Target, an Arm DNA-binding domain-containing protein from an unclassified Dyadobacter (possibly a single domain): MSLTTKFILAIKDKEDNAEHPIMLRIIIDRKNQLVSTKKASKQEYWLNKEQQVARSHPKHKEINLLLRTIVSELDFLVISEGKKGKRPTFDEIKALVRNLTGGNSEPERKSLYNLFEDLLLNSLS

Starting design, a 79-residue minibinder: MSPFELLLFNILDTAEDEKDPEFIKKVRKRLKKLSKKGKKLKSKKDAKRLHSSVYNAMFAFAGGTQEAFIKDLDKIINQ

This is the structural model for those sequences.
Amino acid sequence: MSLTTKFILAIKDKEDNAEHPIMLRIIIDRKNQLVSTKKASKQEYWLNKEQQVARSHPKHKEINLLLRTIVSELDFLVISEGKKGKRPTFDEIKALVRNLTGGNSEPERKSLYNLFEDLLLNSLS
Amino acid sequence: MSPFELLLFNILDTAEDEKDPEFIKKVRKRLKKLSKKGKKLKSKKDAKRLHSSVYNAMFAFAGGTQEAFIKDLDKIINQ
């Protein structure tokens, strides 16, 4: 049984100057799935070997921080599930990426700060 | 590398990471045919259509099966 992940530039459009989605490719036991990072890049900026965008990309700091964070969080998930004698599922990995990119498919526990902020923003009127 | 060639590379890389030697062989054969088909196209419209067809097959392969993917590639090659 195997688990590998890799970022790919999903070359959606033949045009050279198009913005292409950066996707996480997940492979478990000869099955693959894709999940969006919600980031995109022109082909000229994508460094496939380095798994990041070039420093010349206008948003390279934001994009590359997100990609590194996804990898770090996935490593923690693999270790945590491994302690239980398991591997992450497609759904768990997709949820991890969606949480890091601001998309939620399910309710997540909020940090205490976010909860207090929500209460404060909902003024007593 | 052209956008179409990078798309074909992504497909090959995916197949190689699934670590099924017979599937990899089948995919390599079809990607070679698709590369040749792309180089022979005379119109920009036909090239975009080929690219979109291959892209859609790759996306359907995500969450699909190896057998269905091979059939999808064969349909595109034989169009």

The site is a set of target strands and adjoining loops. Binder helix 1 runs from target Q43 and I11 to the basic side chains K6, R25 and R30. Helix 3 meets the target loop from A10 to E15, and the binder loop that follows reaches target N32 to L34. All structures and changes in binding described here are computed predictions, unconfirmed by measurement.

## Candidate 1: positions 51 and 55

For H51->L with Y55->W, the predicted binding verdict is strongly unfavorable. In the starting design, these helix 3 residues share a target loop: H51 hydrogen-bonds to the backbone of I11 and touches D13 and K14, while Y55 rests on A10, I11 and K12. The variant yields no reliable model of the complex. Leucine cannot make that hydrogen bond, and tryptophan may be too bulky, but their effects cannot be separated.

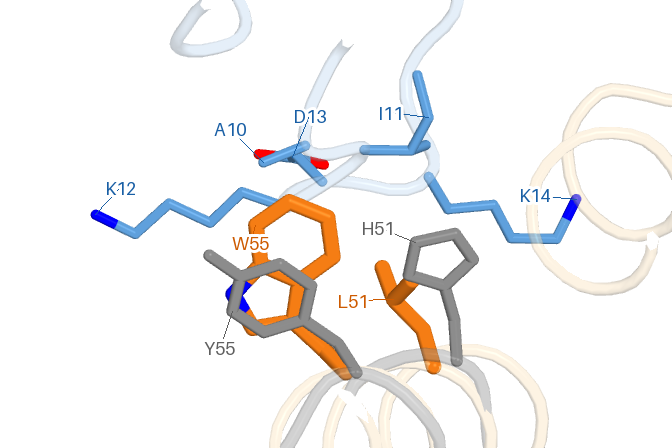
H51->L and Y55->W are overlaid on the earlier pose, with old side chains gray, new ones orange and target A10 to K14 blue. Throughout, dashed lines are the polar contacts of just the one model drawn; the description keeps to bonds found in a majority of the models.

## Candidate 2: position 61

Versus the running best, still the starting design, the F61->L variant is predicted to be a far weaker binder. F61, at the end of helix 3, lies against target N32. With leucine there, the binder cannot be placed with confidence, which suggests that the broad aromatic ring supports either the contact or the helix end.

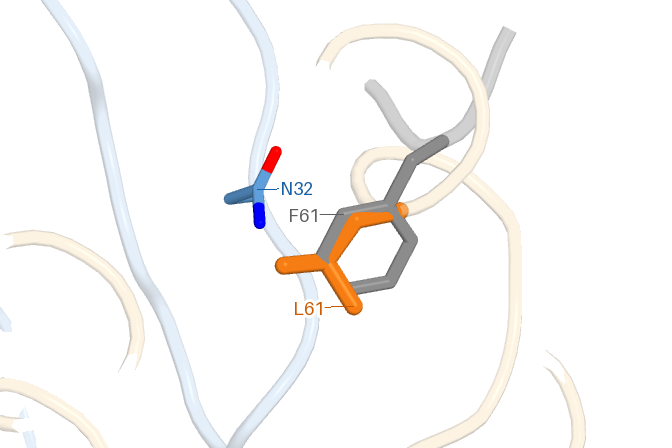
F61->L is shown beside target N32.

## Candidate 3: position 13

Incorporating D13->N is expected to reduce affinity sharply. D13, in helix 1, forms salt bridges with target K6 and R25. Asparagine has nearly the same shape but is neutral, and the variant has no dependable binding mode. The likely requirement is a negative charge between these basic side chains.

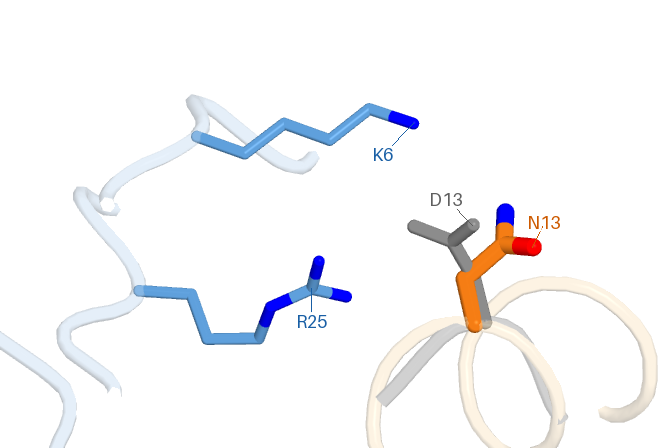
D13->N is overlaid on the earlier pose near target K6 and R25.

## Candidate 4: positions 2 and 6

If you make S2->P and L6->V in this binder, predicted binding goes down steeply. S2, in the opening loop, only grazes target Q43, whereas L6 in helix 1 sits against I11 and Q43. The variant's contacts are too uncertain to read. Valine is shorter and less suited to a helix, and proline restricts the backbone, so either could be responsible.

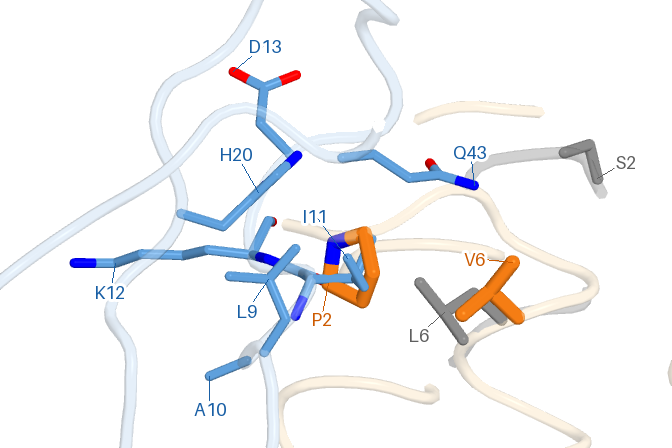
S2->P and L6->V are overlaid on the earlier pose near target L9 to D13, H20 and Q43.

## Candidate 5: positions 51 and 55

The computed affinity conferred by H51->Y and Y55->E trails far behind that of the running best. No convincing complex emerges. Tyrosine may be too long to reproduce the histidine's bond to the target I11 backbone, and glutamate replaces the ring covering A10 to K12 with a charge. Neither change is tested alone.

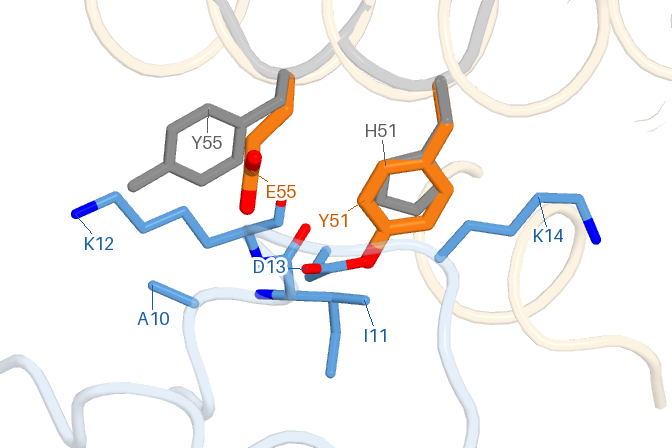
H51->Y and Y55->E are overlaid on the earlier pose along target A10 to K14.

## Candidate 6: position 47

Against the target, the A47->S variant is predicted to perform better than the running best. Both side chains lean on target K14 from helix 3. A small polar group may suit these charged surroundings, but no new hydrogen bond to the target appears, so the contacts leave the gain unexplained. S47 is carried forward.

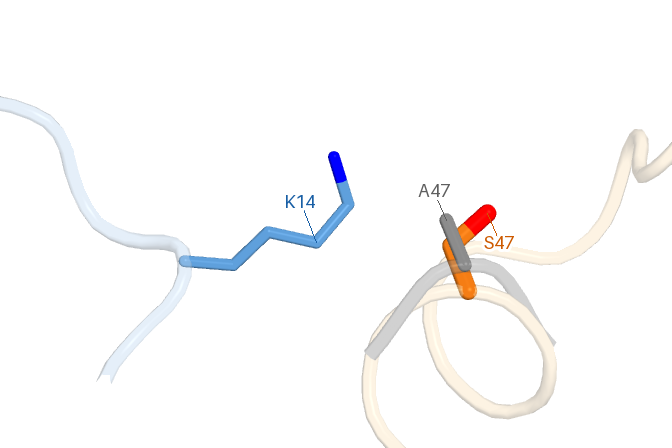
A47->S is shown beside target K14.

## Candidate 7: position 61

For F61->W, the predicted binding verdict is about neutral. Phenylalanine rests against target N32, while tryptophan only brushes it. Given the result with leucine, an aromatic ring seems to matter more than the closeness of this contact. The running best keeps F61.

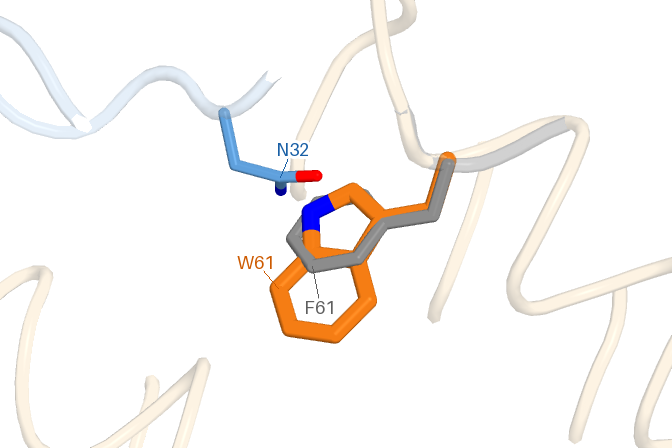
F61->W is shown beside target N32.

## Candidate 8: position 18

Versus the running best, the E18->Y variant is modelled as a roughly equal binder. E18, in helix 1, touches target I27 and R30 and hydrogen-bonds to N32. Tyrosine retains these partners, reaches K31 and adds hydrogen bonds involving backbone atoms. However, binder T14 and F61 lose their packing against N32, so gains and losses may cancel. E18 stays.

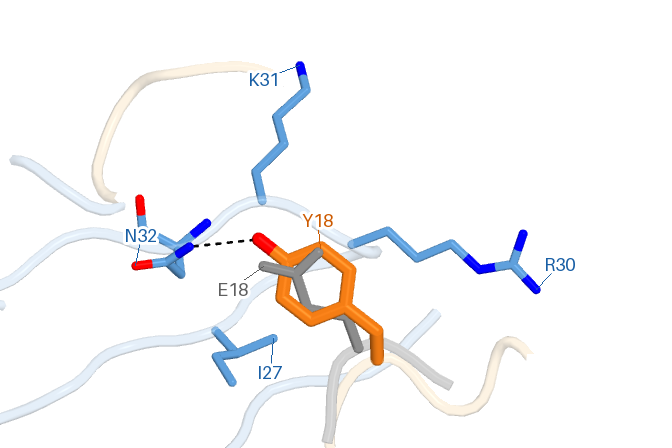
E18->Y is shown among target I27, R30, K31 and N32.

## Candidate 9: positions 1 and 63

Incorporating M1->Y and G63->Y is expected to reduce affinity greatly. Both sit in binder loops and take part in backbone hydrogen bonds, M1 with target Q43 and G63 with N32. The variant cannot be positioned reliably. Glycine may allow a close backbone approach that tyrosine obstructs, though the change at position 1 could also contribute.

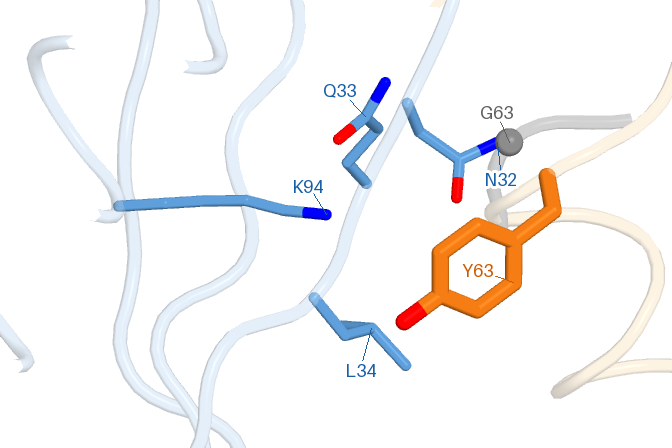
G63->Y is overlaid on the earlier pose near target N32, Q33, L34 and K94.

## Candidate 10: position 3

If you make P3->T, predicted binding stays about where it is. At the start of helix 1, proline contacts target K14 and D16. Threonine still touches K14 and hydrogen-bonds to D16 and Q43, and binder L7 now meets target I11. The bond from binder M1 to Q43 disappears, perhaps offsetting these additions. P3 is retained.

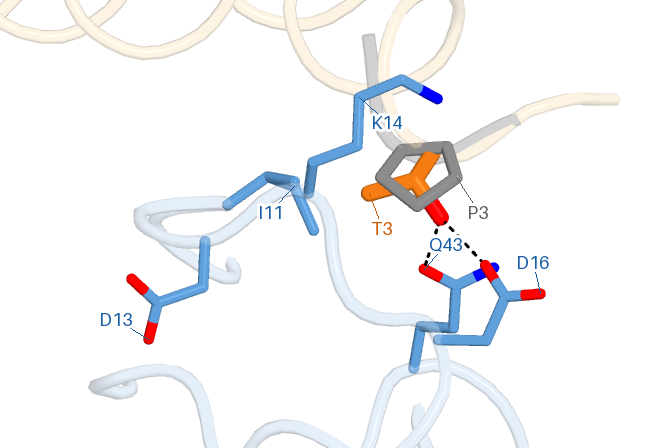
P3->T is shown with target I11, D13, K14, D16 and Q43.

## Candidate 11: position 9

The modelled affinity conferred by F9->I falls far short of that of the running best. F9 only skims target N48, and isoleucine makes no consistent target contact. Farther along helix 1, however, D13 loses its salt bridge to target R25, and D17 its packing against I27. A plausible inference is that F9 helps seat the helix, so a residue at the margin can influence the center of an interface.

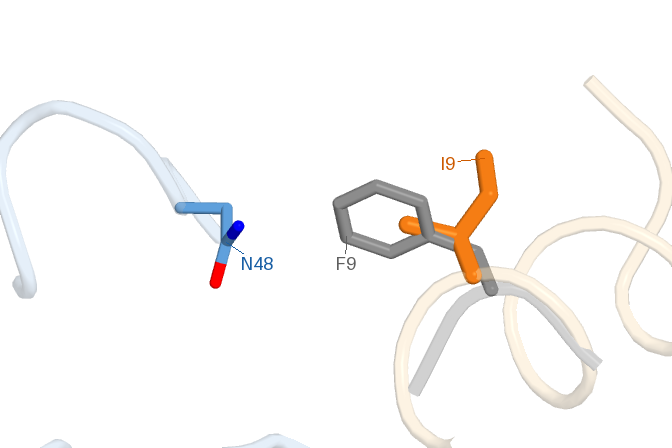
F9->I is shown near target N48.

## Candidate 12: position 59

Against the target, the F59->M variant is predicted to outperform the running best. From helix 3, phenylalanine touches target L34, whereas methionine reaches both L34 and M23. Its flexible chain probably follows this hydrophobic patch on the strands more closely than a rigid ring can. M59 joins S47 in the running best.

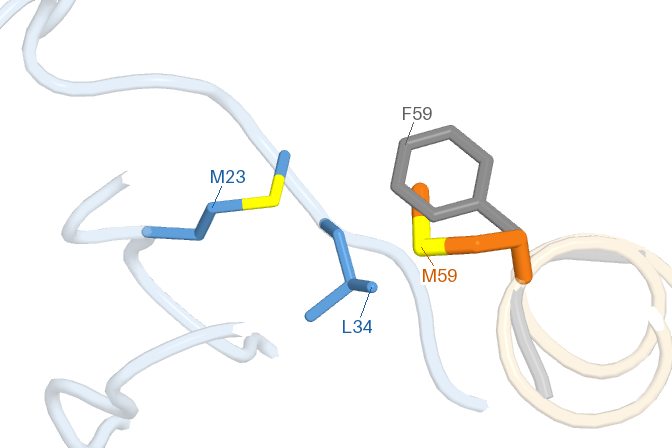
F59->M is shown with target M23 and L34.

## Candidate 13: positions 6 and 61

For L6->F with F61->W, the predicted binding verdict is favorable. F6 keeps leucine's contacts with target I11 and Q43 and extends to L9, W46 and N48, a partly hydrophobic surface suited to a ring. Binder E18 also gains contact with target K31, while W61 scarcely meets N32. Because F61->W alone is about neutral in an earlier background, L6->F is the likelier source of the gain. Both changes are carried forward.

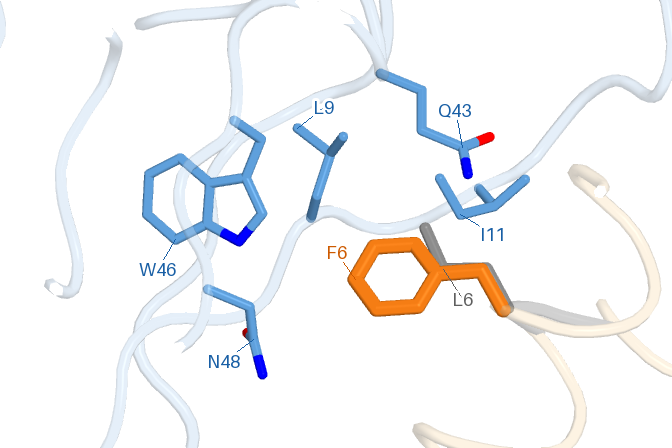
L6->F is shown among target L9, I11, Q43, W46 and N48.

## Candidate 14: position 17

Versus the running best, the D17->E variant is predicted to bind about equally well. D17, in helix 1, forms a salt bridge with target R25 and touches I27. The longer glutamate keeps I27 but exchanges the salt bridge for packing and a hydrogen bond with T4, apparently an even trade. D17 stays.

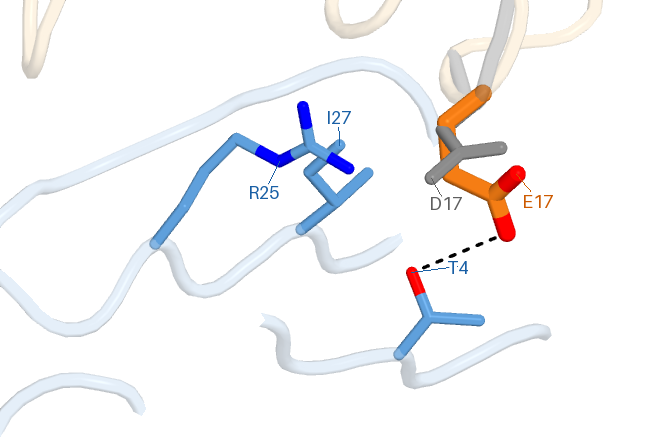
D17->E is shown with target T4, R25 and I27.

## Candidate 15: positions 20 and 62

Incorporating D20->L and A62->H is expected to reduce affinity severely. Both are loop residues: D20 forms a salt bridge with target R30, and A62 fits against Q33 and L34. No trustworthy arrangement is found for the variant. Leucine removes the charge pairing and histidine may crowd the strand, so either or both could account for the loss.

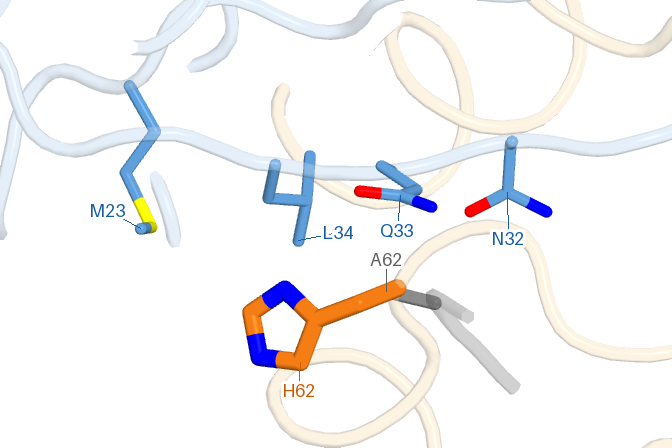
A62->H is overlaid on the earlier pose near target M23, N32, Q33 and L34.

## Candidate 16: positions 20 and 61

If you make D20->Q and W61->L, computed binding drops a long way. Glutamine gives up the salt bridge and hardly reaches target R30, while leucine, like tryptophan, only grazes N32. Binder T14 also loses its packing against target N32, and E18 against K31. The lost charge may matter, but leucine at 61 is damaging by itself in candidate 2, so the cost of D20->Q remains unknown.

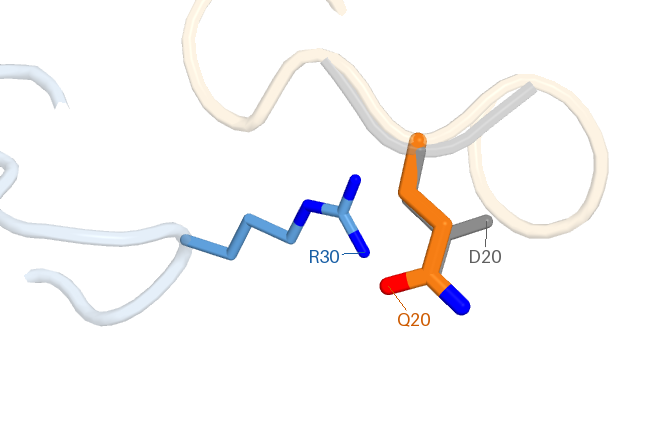
D20->Q is shown beside target R30.

## The resulting design

The best design overall is candidate 13, which carries L6->F, A47->S, F59->M and F61->W. Its interface is modelled with confidence, and it is predicted to bind far better than the starting design.

Final sequence: MSPFEFLLFNILDTAEDEKDPEFIKKVRKRLKKLSKKGKKLKSKKDSKRLHSSVYNAMMAWAGGTQEAFIKDLDKIINQ

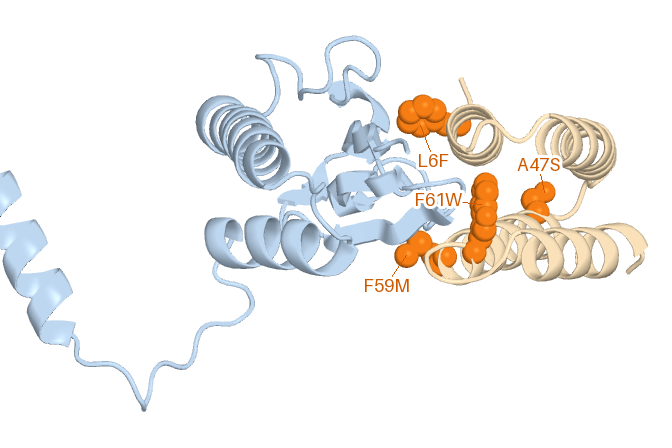
The whole final complex is shown with the target pale blue, the binder pale orange and the side chains that differ from the start as orange spheres.

Along binder helix 1, the predictions favor an aromatic ring at position 6, against target L9, I11 and W46, and acidic residues facing K6, R25 and R30. The case for charge is clearest at D13, while the evidence for D20 comes only from paired changes. Position 17 accepts either acid, position 18 glutamate or tyrosine, and position 3 proline or threonine. F9 is worth keeping despite its slight contact.

Along helix 3 and the following loop, they favor serine at 47, a flexible hydrophobic methionine at 59 for target M23 and L34, and an aromatic residue at 61. H51 and Y55 hold the target loop around I11, and the small A62 and G63 lie close to N32 through L34, although none of these four is tested singly. The single changes to avoid are asparagine at 13, isoleucine at 9 and leucine at 61. Pairs that replace H51 and Y55, shorten residue 6, neutralize D20 or enlarge A62 or G63 are also predicted to weaken binding greatly.